The target is poly(A) polymerase from Lachnospiraceae, possibly a single domain of it: MKIDKVKDIDQLFEVVDGCDGGVTLVTTEGDRLNIKSKLTQYVALSYIFTAGSRIGEMELLADKPEDEAKLKAYIDSQSK

The starting binder is a nanobody, numbered sequentially along its chain: QVQLVESGGGLVQAGGSLRLSCAASGFISSKHEIWWYRQAPGKEREWVAAITSNGSLTWYADSVKGRFTISRDNAKNTVYLQMNSLKPEDTAVYYCNVRERLGPGVWYHYWGQGTQVTVSA

Co-folded model of the target and the binder:
């Protein structure tokens, strides 16, 4: 799922923290970051800030379908 | 200390409706997400629906979207699953689930005993 509609990245990471399974951020360069740790979330935040207009190339992947559905519902609620 | 009790299951014909309840005790349900799972004979337990602690967000498995509705009444410490347009493939034991975070990446799951739903053709 894409993250370009997310306006509050800290809140997105809180939703990720609440997921039961693994969550991966794919960067604009194709790097895969497991963002279930705070250290890796700091790294991911740096990639997100430097992506600029390229944030639409980044992807968020959840291992469990229930976590994917939660993340999709959250991201869709951010659409304005 | 945490107890979850499912109720409202039964036998119903295809196209029918049932409303399941998940009553929680030993904690304030307004502080927890509630998840519904189901397990059919010979199959793995699968996720069905979930609701945030304050009810602001609900999400559903694709197989039940548009047919099932999850809701909560925090004054009663109870979560409901309204099941409409039931199909024989919805036949399963339905469980509610609460998760407690014990540490980074470590979860403890509380499960109820389950309630049987049987949908006849």
């Amino acid at each position: 799922m894409k993250i370009d509609k997310v306006k509050d990245i800290d809140q997105l990471f809180e939703v990720v923290d609440g997921c039961d399974g693994g969550v991966t951020l794919v960067t604009t360069e194709g790097d895969r970051l497991n963002i279930k740790s705070k250290l890796t979330q700091y790294v991911a935040l740096s990639y997100i800030f430097t992506a600029g207009s390229r944030i639409g190339e980044m992807e968020l992947l959840a291992d469990k379908p229930e976590d994917e559905a939660k993340l999709k519902a959250y991201i869709d609620s951010q659409s304005k | 200390q945490v107890q979850l009790v499912e109720s409202g299951g039964g036998l119903v014909q295809a196209g029918g409706s049932l409303r399941l309840s998940c009553a929680a005790s030993g904690f304030i349900s307004s502080k927890h997400e509630i998840w519904w799972y189901r397990q059919a004979p010979g199959k793995e337990r699968e996720w069905v629906a979930a609701i945030t602690s304050n009810g602001s967000l609900t999400w559903y498995a694709d197989s039940v979207k548009g047919r099932f509705t999850i809701s909560r009444d925090n004054a009663k410490n109870t979560v409901y699953l309204q099941m409409n347009s039931l199909k024989p493939e919805d036949t399963a034991v339905y469980y509610c689930n609460v998760r407690e975070r014990l540490g980074p990446g470590v979860w403890y799951h509380y499960w109820g005993q389950g309630t049987q739903v049987t949908v006849s053709a």

All structures and outcomes here are predictions rather than measurements, and real binding may differ.

## Round 1

Q: What does Leu57→Arg do in the binder's CDR2 loop?

A: It is predicted to be deleterious. Leu57 rests against target Ala73 and Tyr74, a helical patch that probably suits a hydrophobic side chain better than a charge. The variant cannot be placed reliably, so its contacts are unknown.

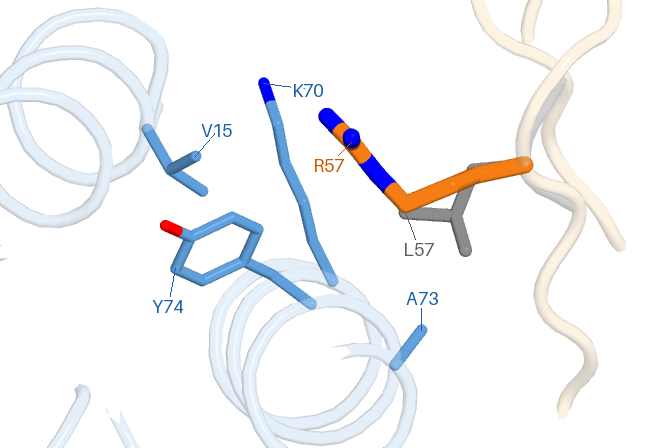
Leu57→Arg near target Lys70, Ala73 and Tyr74, with the old side chain gray, the new one orange and target residues blue. These views use one predicted model apiece and draw its polar contacts as dashes; the text goes by what most predictions agree on, which may be fewer bonds.

## Round 2

Q: How does Arg99→Tyr + Trp107→Lys fare in CDR3?

A: The pair is computed to be strongly unfavorable. Both original residues touch target Asp20, and Trp107 also covers target Gly18. No dependable pose emerges; losing arginine beside an acid may contribute.

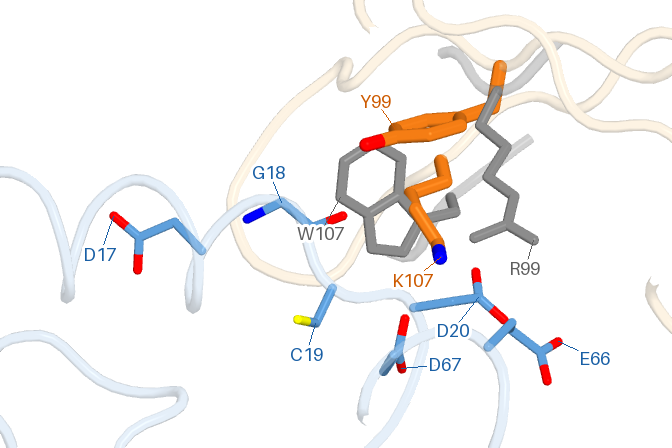
Arg99→Tyr + Trp107→Lys, overlaid on the incumbent's pose near target Gly18, Asp20 and Asp67.

## Round 3

Q: What follows from Trp35→Asn + Leu57→Gly + Trp59→Asp?

A: A much weaker binder is expected, with no clear placement. The original side chains lie against target Glu66, Ala69, Lys70, Ala73 and Tyr74. Shrinking all three probably strips away much of the surface that meets this helix.

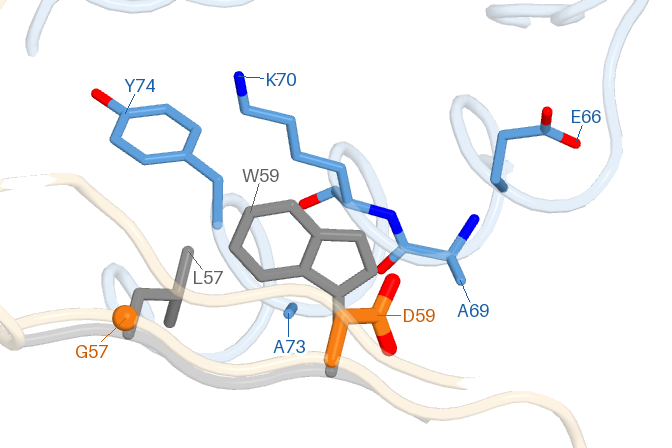
Leu57→Gly + Trp59→Asp, overlaid near target Glu66, Lys70 and Tyr74.

## Round 4

Q: What about Trp35→His alone, in CDR1?

A: This replacement is predicted to be highly deleterious. Trp35 presses against target Glu66. Histidine's smaller, more polar ring may fill that space poorly, though its position is uncertain.

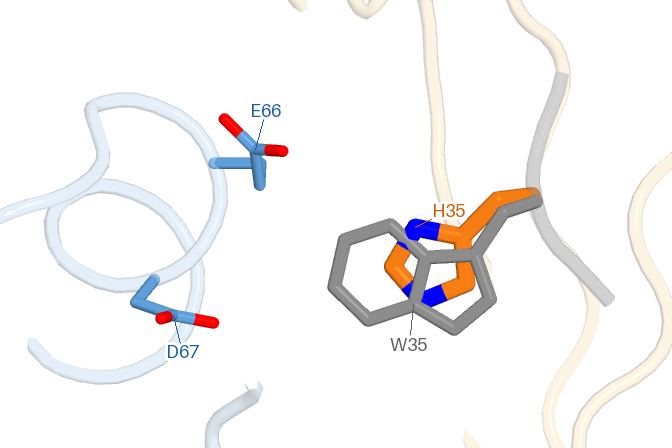
Trp35→His, overlaid near target Glu66 and Asp67.

## Round 5

Q: How does the binder respond to Glu33→Lys + Trp59→Glu?

A: The change is computed to be very unfavorable. Glu33 forms a salt bridge with target Lys70, which lysine would likely repel. Trp59 covers target Ala69 and Lys70 and hydrogen-bonds to the Glu66 backbone, roles ill suited to glutamate. With two replacements and no reliable pose, blame cannot be assigned.

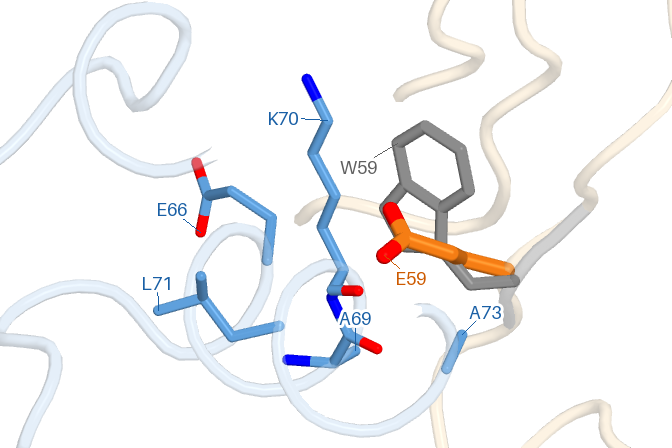
Trp59→Glu, overlaid near target Glu66, Ala69 and Lys70.

## Round 6

Q: What is the effect of Asn54→Ser + Arg99→Lys?

A: The variant is expected to be a weaker binder, and its contacts are unresolved. Asn54 has no lasting contact with the target, while Arg99 meets target Asp20. Lysine keeps the charge, so arginine's broad, flat tip may matter too.

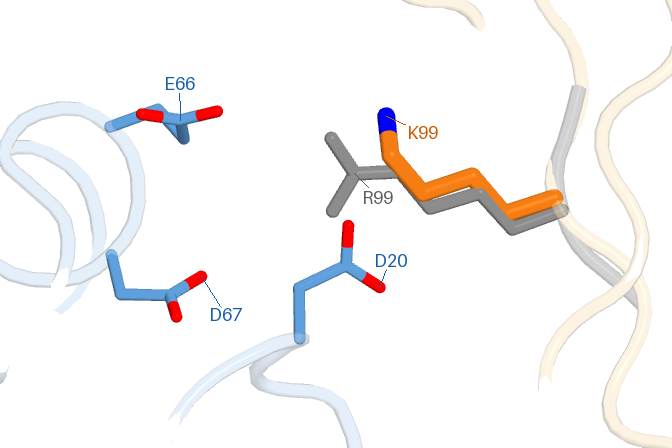
Arg99→Lys near target Asp20, Glu66 and Asp67.

## Round 7

Q: Where does Glu33→Asp + Arg101→Gly + Trp107→Phe lead?

A: The trio is predicted to be deleterious and leaves the pose uncertain. Aspartate may be too short to reach target Lys70, and phenylalanine offers less surface to target Gly18 and Asp20. Arg101 only grazes target Asp17, but glycine could loosen the loop.

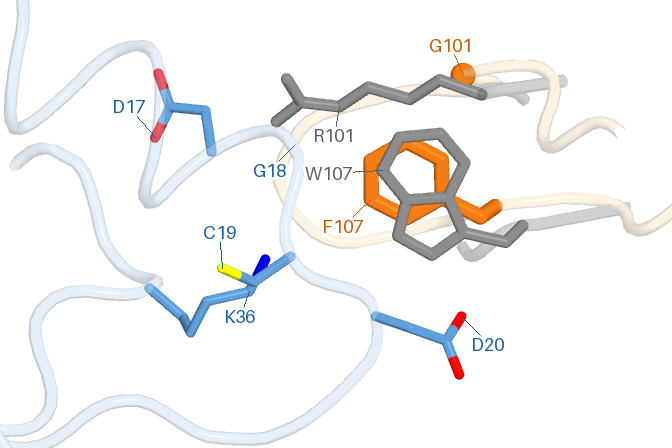
Arg101→Gly + Trp107→Phe near target Asp17, Gly18 and Asp20.

## Round 8

Q: What happens with Arg99→Glu + Trp107→Tyr?

A: This is computed to be strongly unfavorable. Both positions adjoin target Asp20 in the incumbent, so repulsion of the new glutamate is plausible, although no trustworthy pose confirms it.

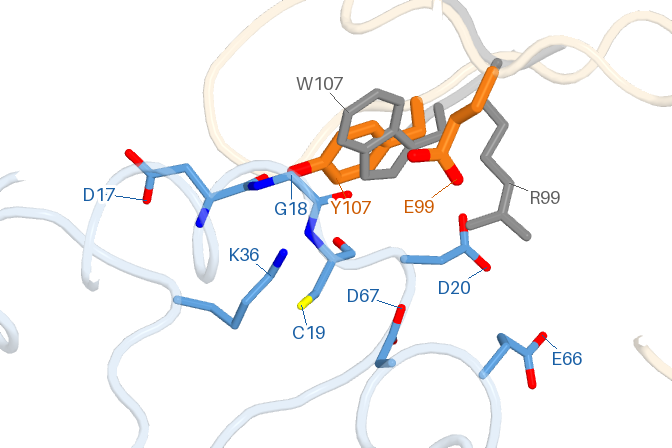
Arg99→Glu + Trp107→Tyr, overlaid near target Gly18, Asp20 and Asp67.

## Round 9

Q: How does Leu57→Ile + Trp59→Ile + Arg99→Gly compare with the incumbent?

A: It is expected to bind far more weakly, without a settled placement. Isoleucine is hydrophobic but cannot supply Trp59's hydrogen bond to target Glu66, and glycine has no side chain to offer target Asp20. Either loss could matter.

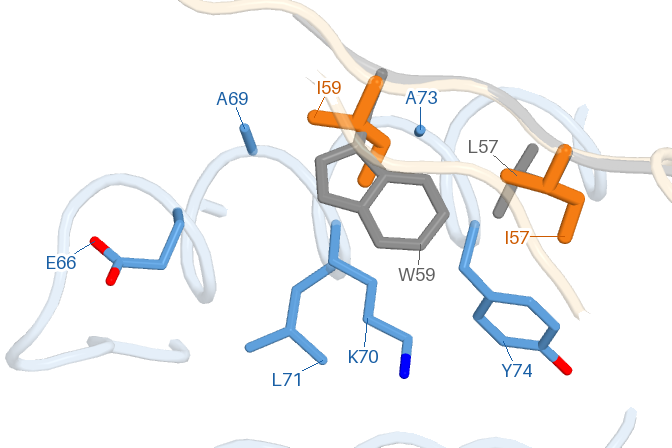
Leu57→Ile + Trp59→Ile, overlaid near target Glu66, Lys70 and Ala73.

## Round 10

Q: What does Trp59→Gln do by itself?

A: A strongly deleterious effect is predicted, and the new contacts are unknown. Glutamine can donate a hydrogen bond, as tryptophan does, which suggests that the broad ring over target Ala69 and Lys70 is important.

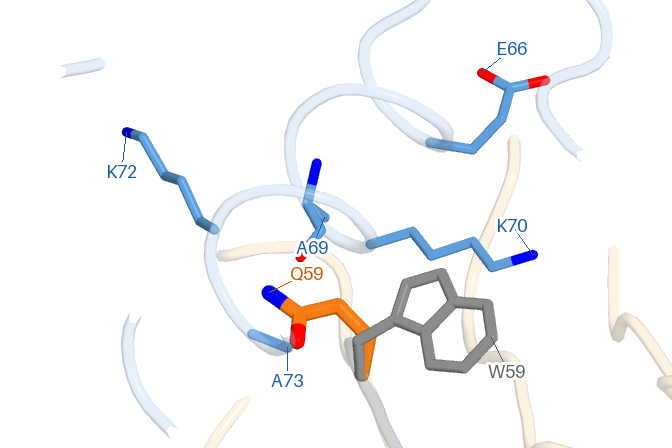
Trp59→Gln, overlaid near target Glu66, Ala69 and Lys70.

## Round 11

Q: What comes of Leu57→Phe + Arg101→Gly?

A: The combination is computed to be very unfavorable and yields no dependable pose. A rigid ring may fit target Ala73 and Tyr74 less well than leucine, or glycine may make CDR3 too flexible.

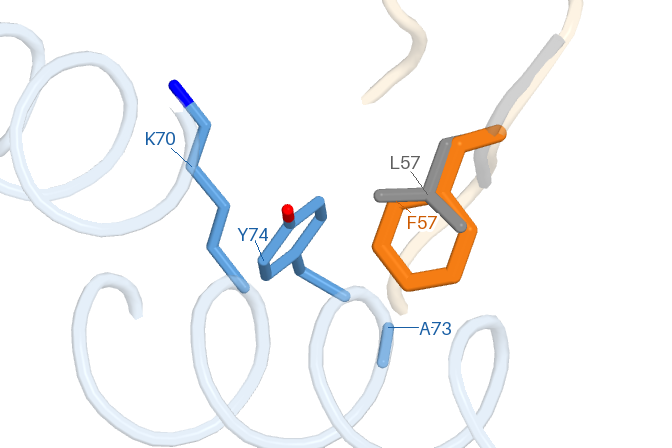
Leu57→Phe, overlaid near target Lys70, Ala73 and Tyr74.

## Round 12

Q: How does Trp59→Arg fare?

A: It is expected to give a much weaker binder, so the starting design remains the incumbent. Arginine's placement is unresolved, but it probably trades aromatic packing for an unwelcome positive charge near target Lys70.

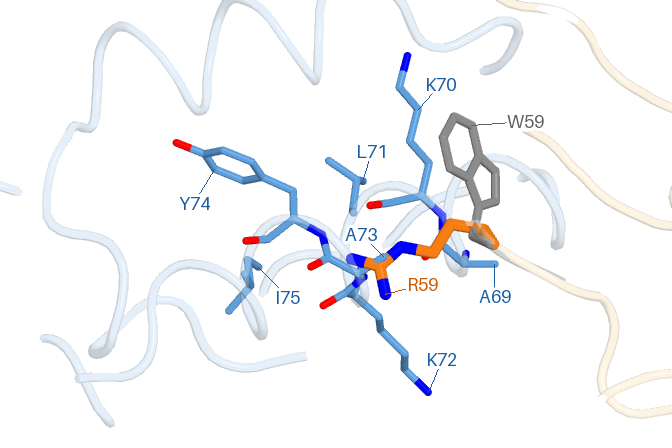
Trp59→Arg, overlaid near target Ala69, Lys70 and Ala73.

## Round 13

Q: What follows from Gly103→Ala + Trp107→Asn + Tyr108→Gln?

A: The set is predicted to be beneficial, and all three replacements enter the incumbent. Where Trp107 lay against target Gly18 and Asp20, Asn107 hydrogen-bonds to Asp20, a natural pairing of amide and carboxylate. Binder positions 103 and 108 make no persistent contact before or after.

Elsewhere, binder Arg99 gains a salt bridge with target Asp67, Trp35 reaches target Lys70, and Arg101 settles against target Asp17. The loop may be seating more closely, but no single replacement can take the credit.

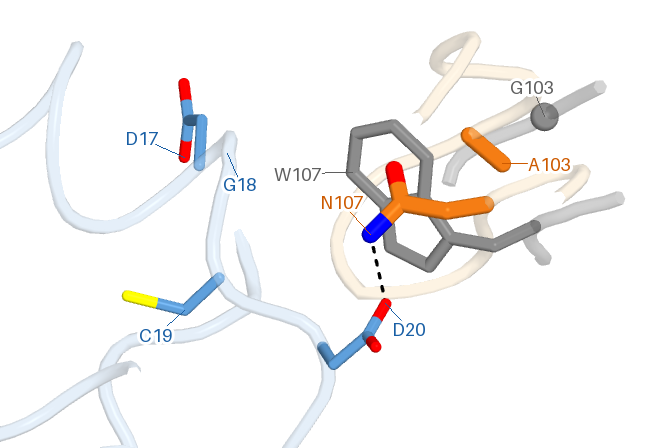
Gly103→Ala + Trp107→Asn near target Asp17, Gly18 and Asp20.

## Round 14

Q: What is the effect of Trp35→Phe + Thr58→Ile?

A: The pair is computed to be favorable and is carried forward. Phe35 keeps the contact with target Glu66 but gives up Lys70, while binder position 58 still only brushes target Ala73. New packing joins binder Tyr37, Trp47 and Leu57 to target Glu66, Pro65 and Lys70, respectively.

A smaller ring that stays nonpolar, unlike histidine, may let the helix nestle in. Ile58 could also contribute.

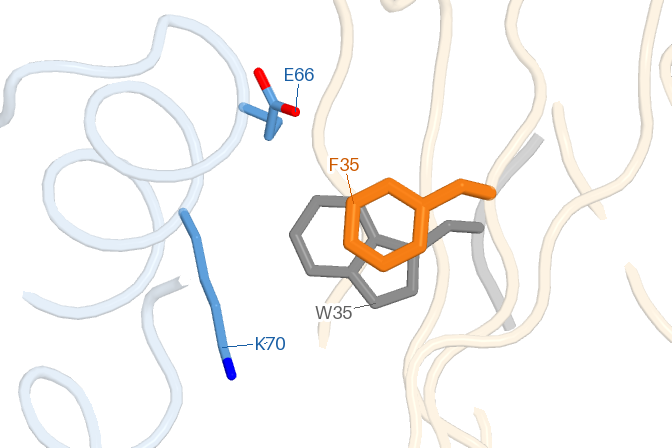
Trp35→Phe near target Glu66 and Lys70.

## Round 15

Q: What does Arg101→Tyr do in CDR3?

A: A stronger binder is expected, and it becomes the incumbent. Going into this round, Arg101 forms a salt bridge with target Glu14 and a hydrogen bond to its backbone. Tyr101 instead lies against target Asp17 and Gly18. Glycine leaves the helix backbone open to a flat ring, and that fit may be worth more than a flexible ion pair.

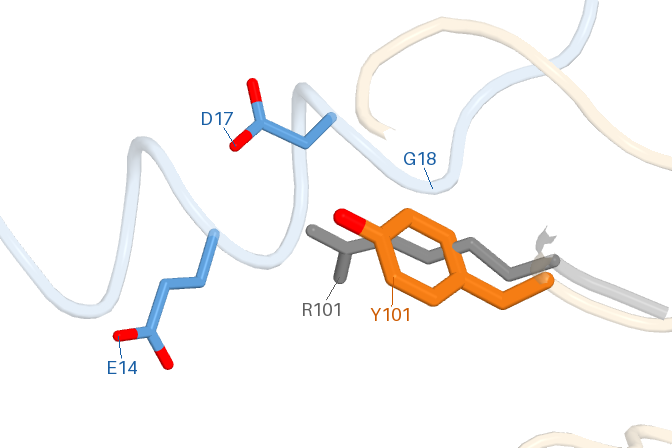
Arg101→Tyr near target Glu14, Asp17 and Gly18.

## Round 16

Q: What happens with Leu57→Met + Tyr101→Lys + Gly105→Lys?

A: The set is predicted to be highly deleterious, so the incumbent stays. Met57 keeps leucine's contacts with target Lys70, Ala73 and Tyr74, but Lys101 merely skims target Glu14, Asp17 and Gly18. Gly105's backbone-to-backbone hydrogen bond with target Asp17 disappears, as Lys105 instead leans on target Lys36 and bonds to its backbone. Binder Pro104 also leaves Asp17. The likeliest cause is this loosened CDR3 hold, although the replacements are not tested separately.

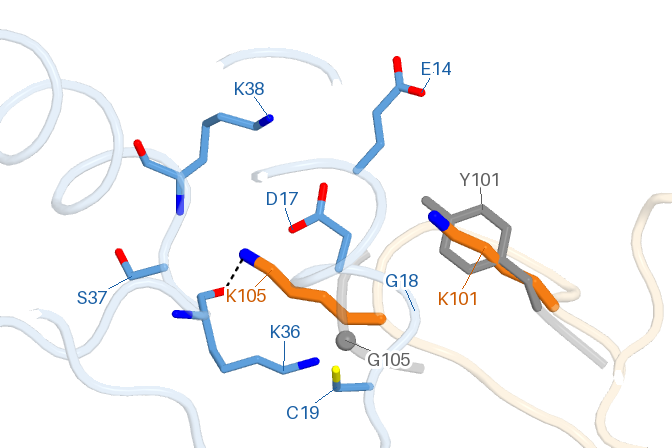
Tyr101→Lys + Gly105→Lys near target Asp17, Gly18 and Lys36.

## What the target wants

The best design is the incumbent from round 15: QVQLVESGGGLVQAGGSLRLSCAASGFISSKHEIFWYRQAPGKEREWVAAITSNGSLIWYADSVKGRFTISRDNAKNTVYLQMNSLKPEDTAVYYCNVREYLAPGVNQHYWGQGTQVTVSA

It carries Trp35→Phe + Thr58→Ile + Arg101→Tyr + Gly103→Ala + Trp107→Asn + Tyr108→Gln. It is expected to be a far stronger binder than the start, and its interface is predicted with confidence.

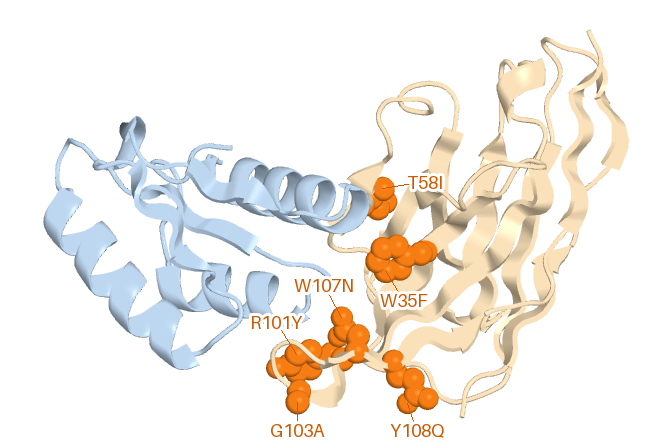
The final complex, with the target pale blue, the binder pale orange and side chains that differ from the start as orange spheres.

Along the target helix from Pro65 to Tyr74, the predictions favor aromatic and hydrophobic packing by binder Phe35, Tyr37, Trp47, Leu57 and Trp59. Tyr37 and Trp59 add hydrogen bonds to target Glu66, and binder Glu33 pairs with target Lys70.

Around target Asp17 to Asp20, they favor close packing and hydrogen-bond donors. Binder Tyr101 and Pro104 supply the packing, Gly105 bonds to the target's Asp17 backbone, and Asn107 and His109 bond to target Asp20, with Asn107 also reaching the Gly18 backbone. Binder Arg99 bridges target Asp20 and Asp67, despite the like charge of target Lys70 nearby.

Single replacements argue against histidine at binder position 35, arginine at 57, and glutamine or arginine at 59. With less certainty, since the evidence comes from combinations, the predictions also disfavor replacing binder Glu33 or Arg99, or putting lysines at 101 and 105.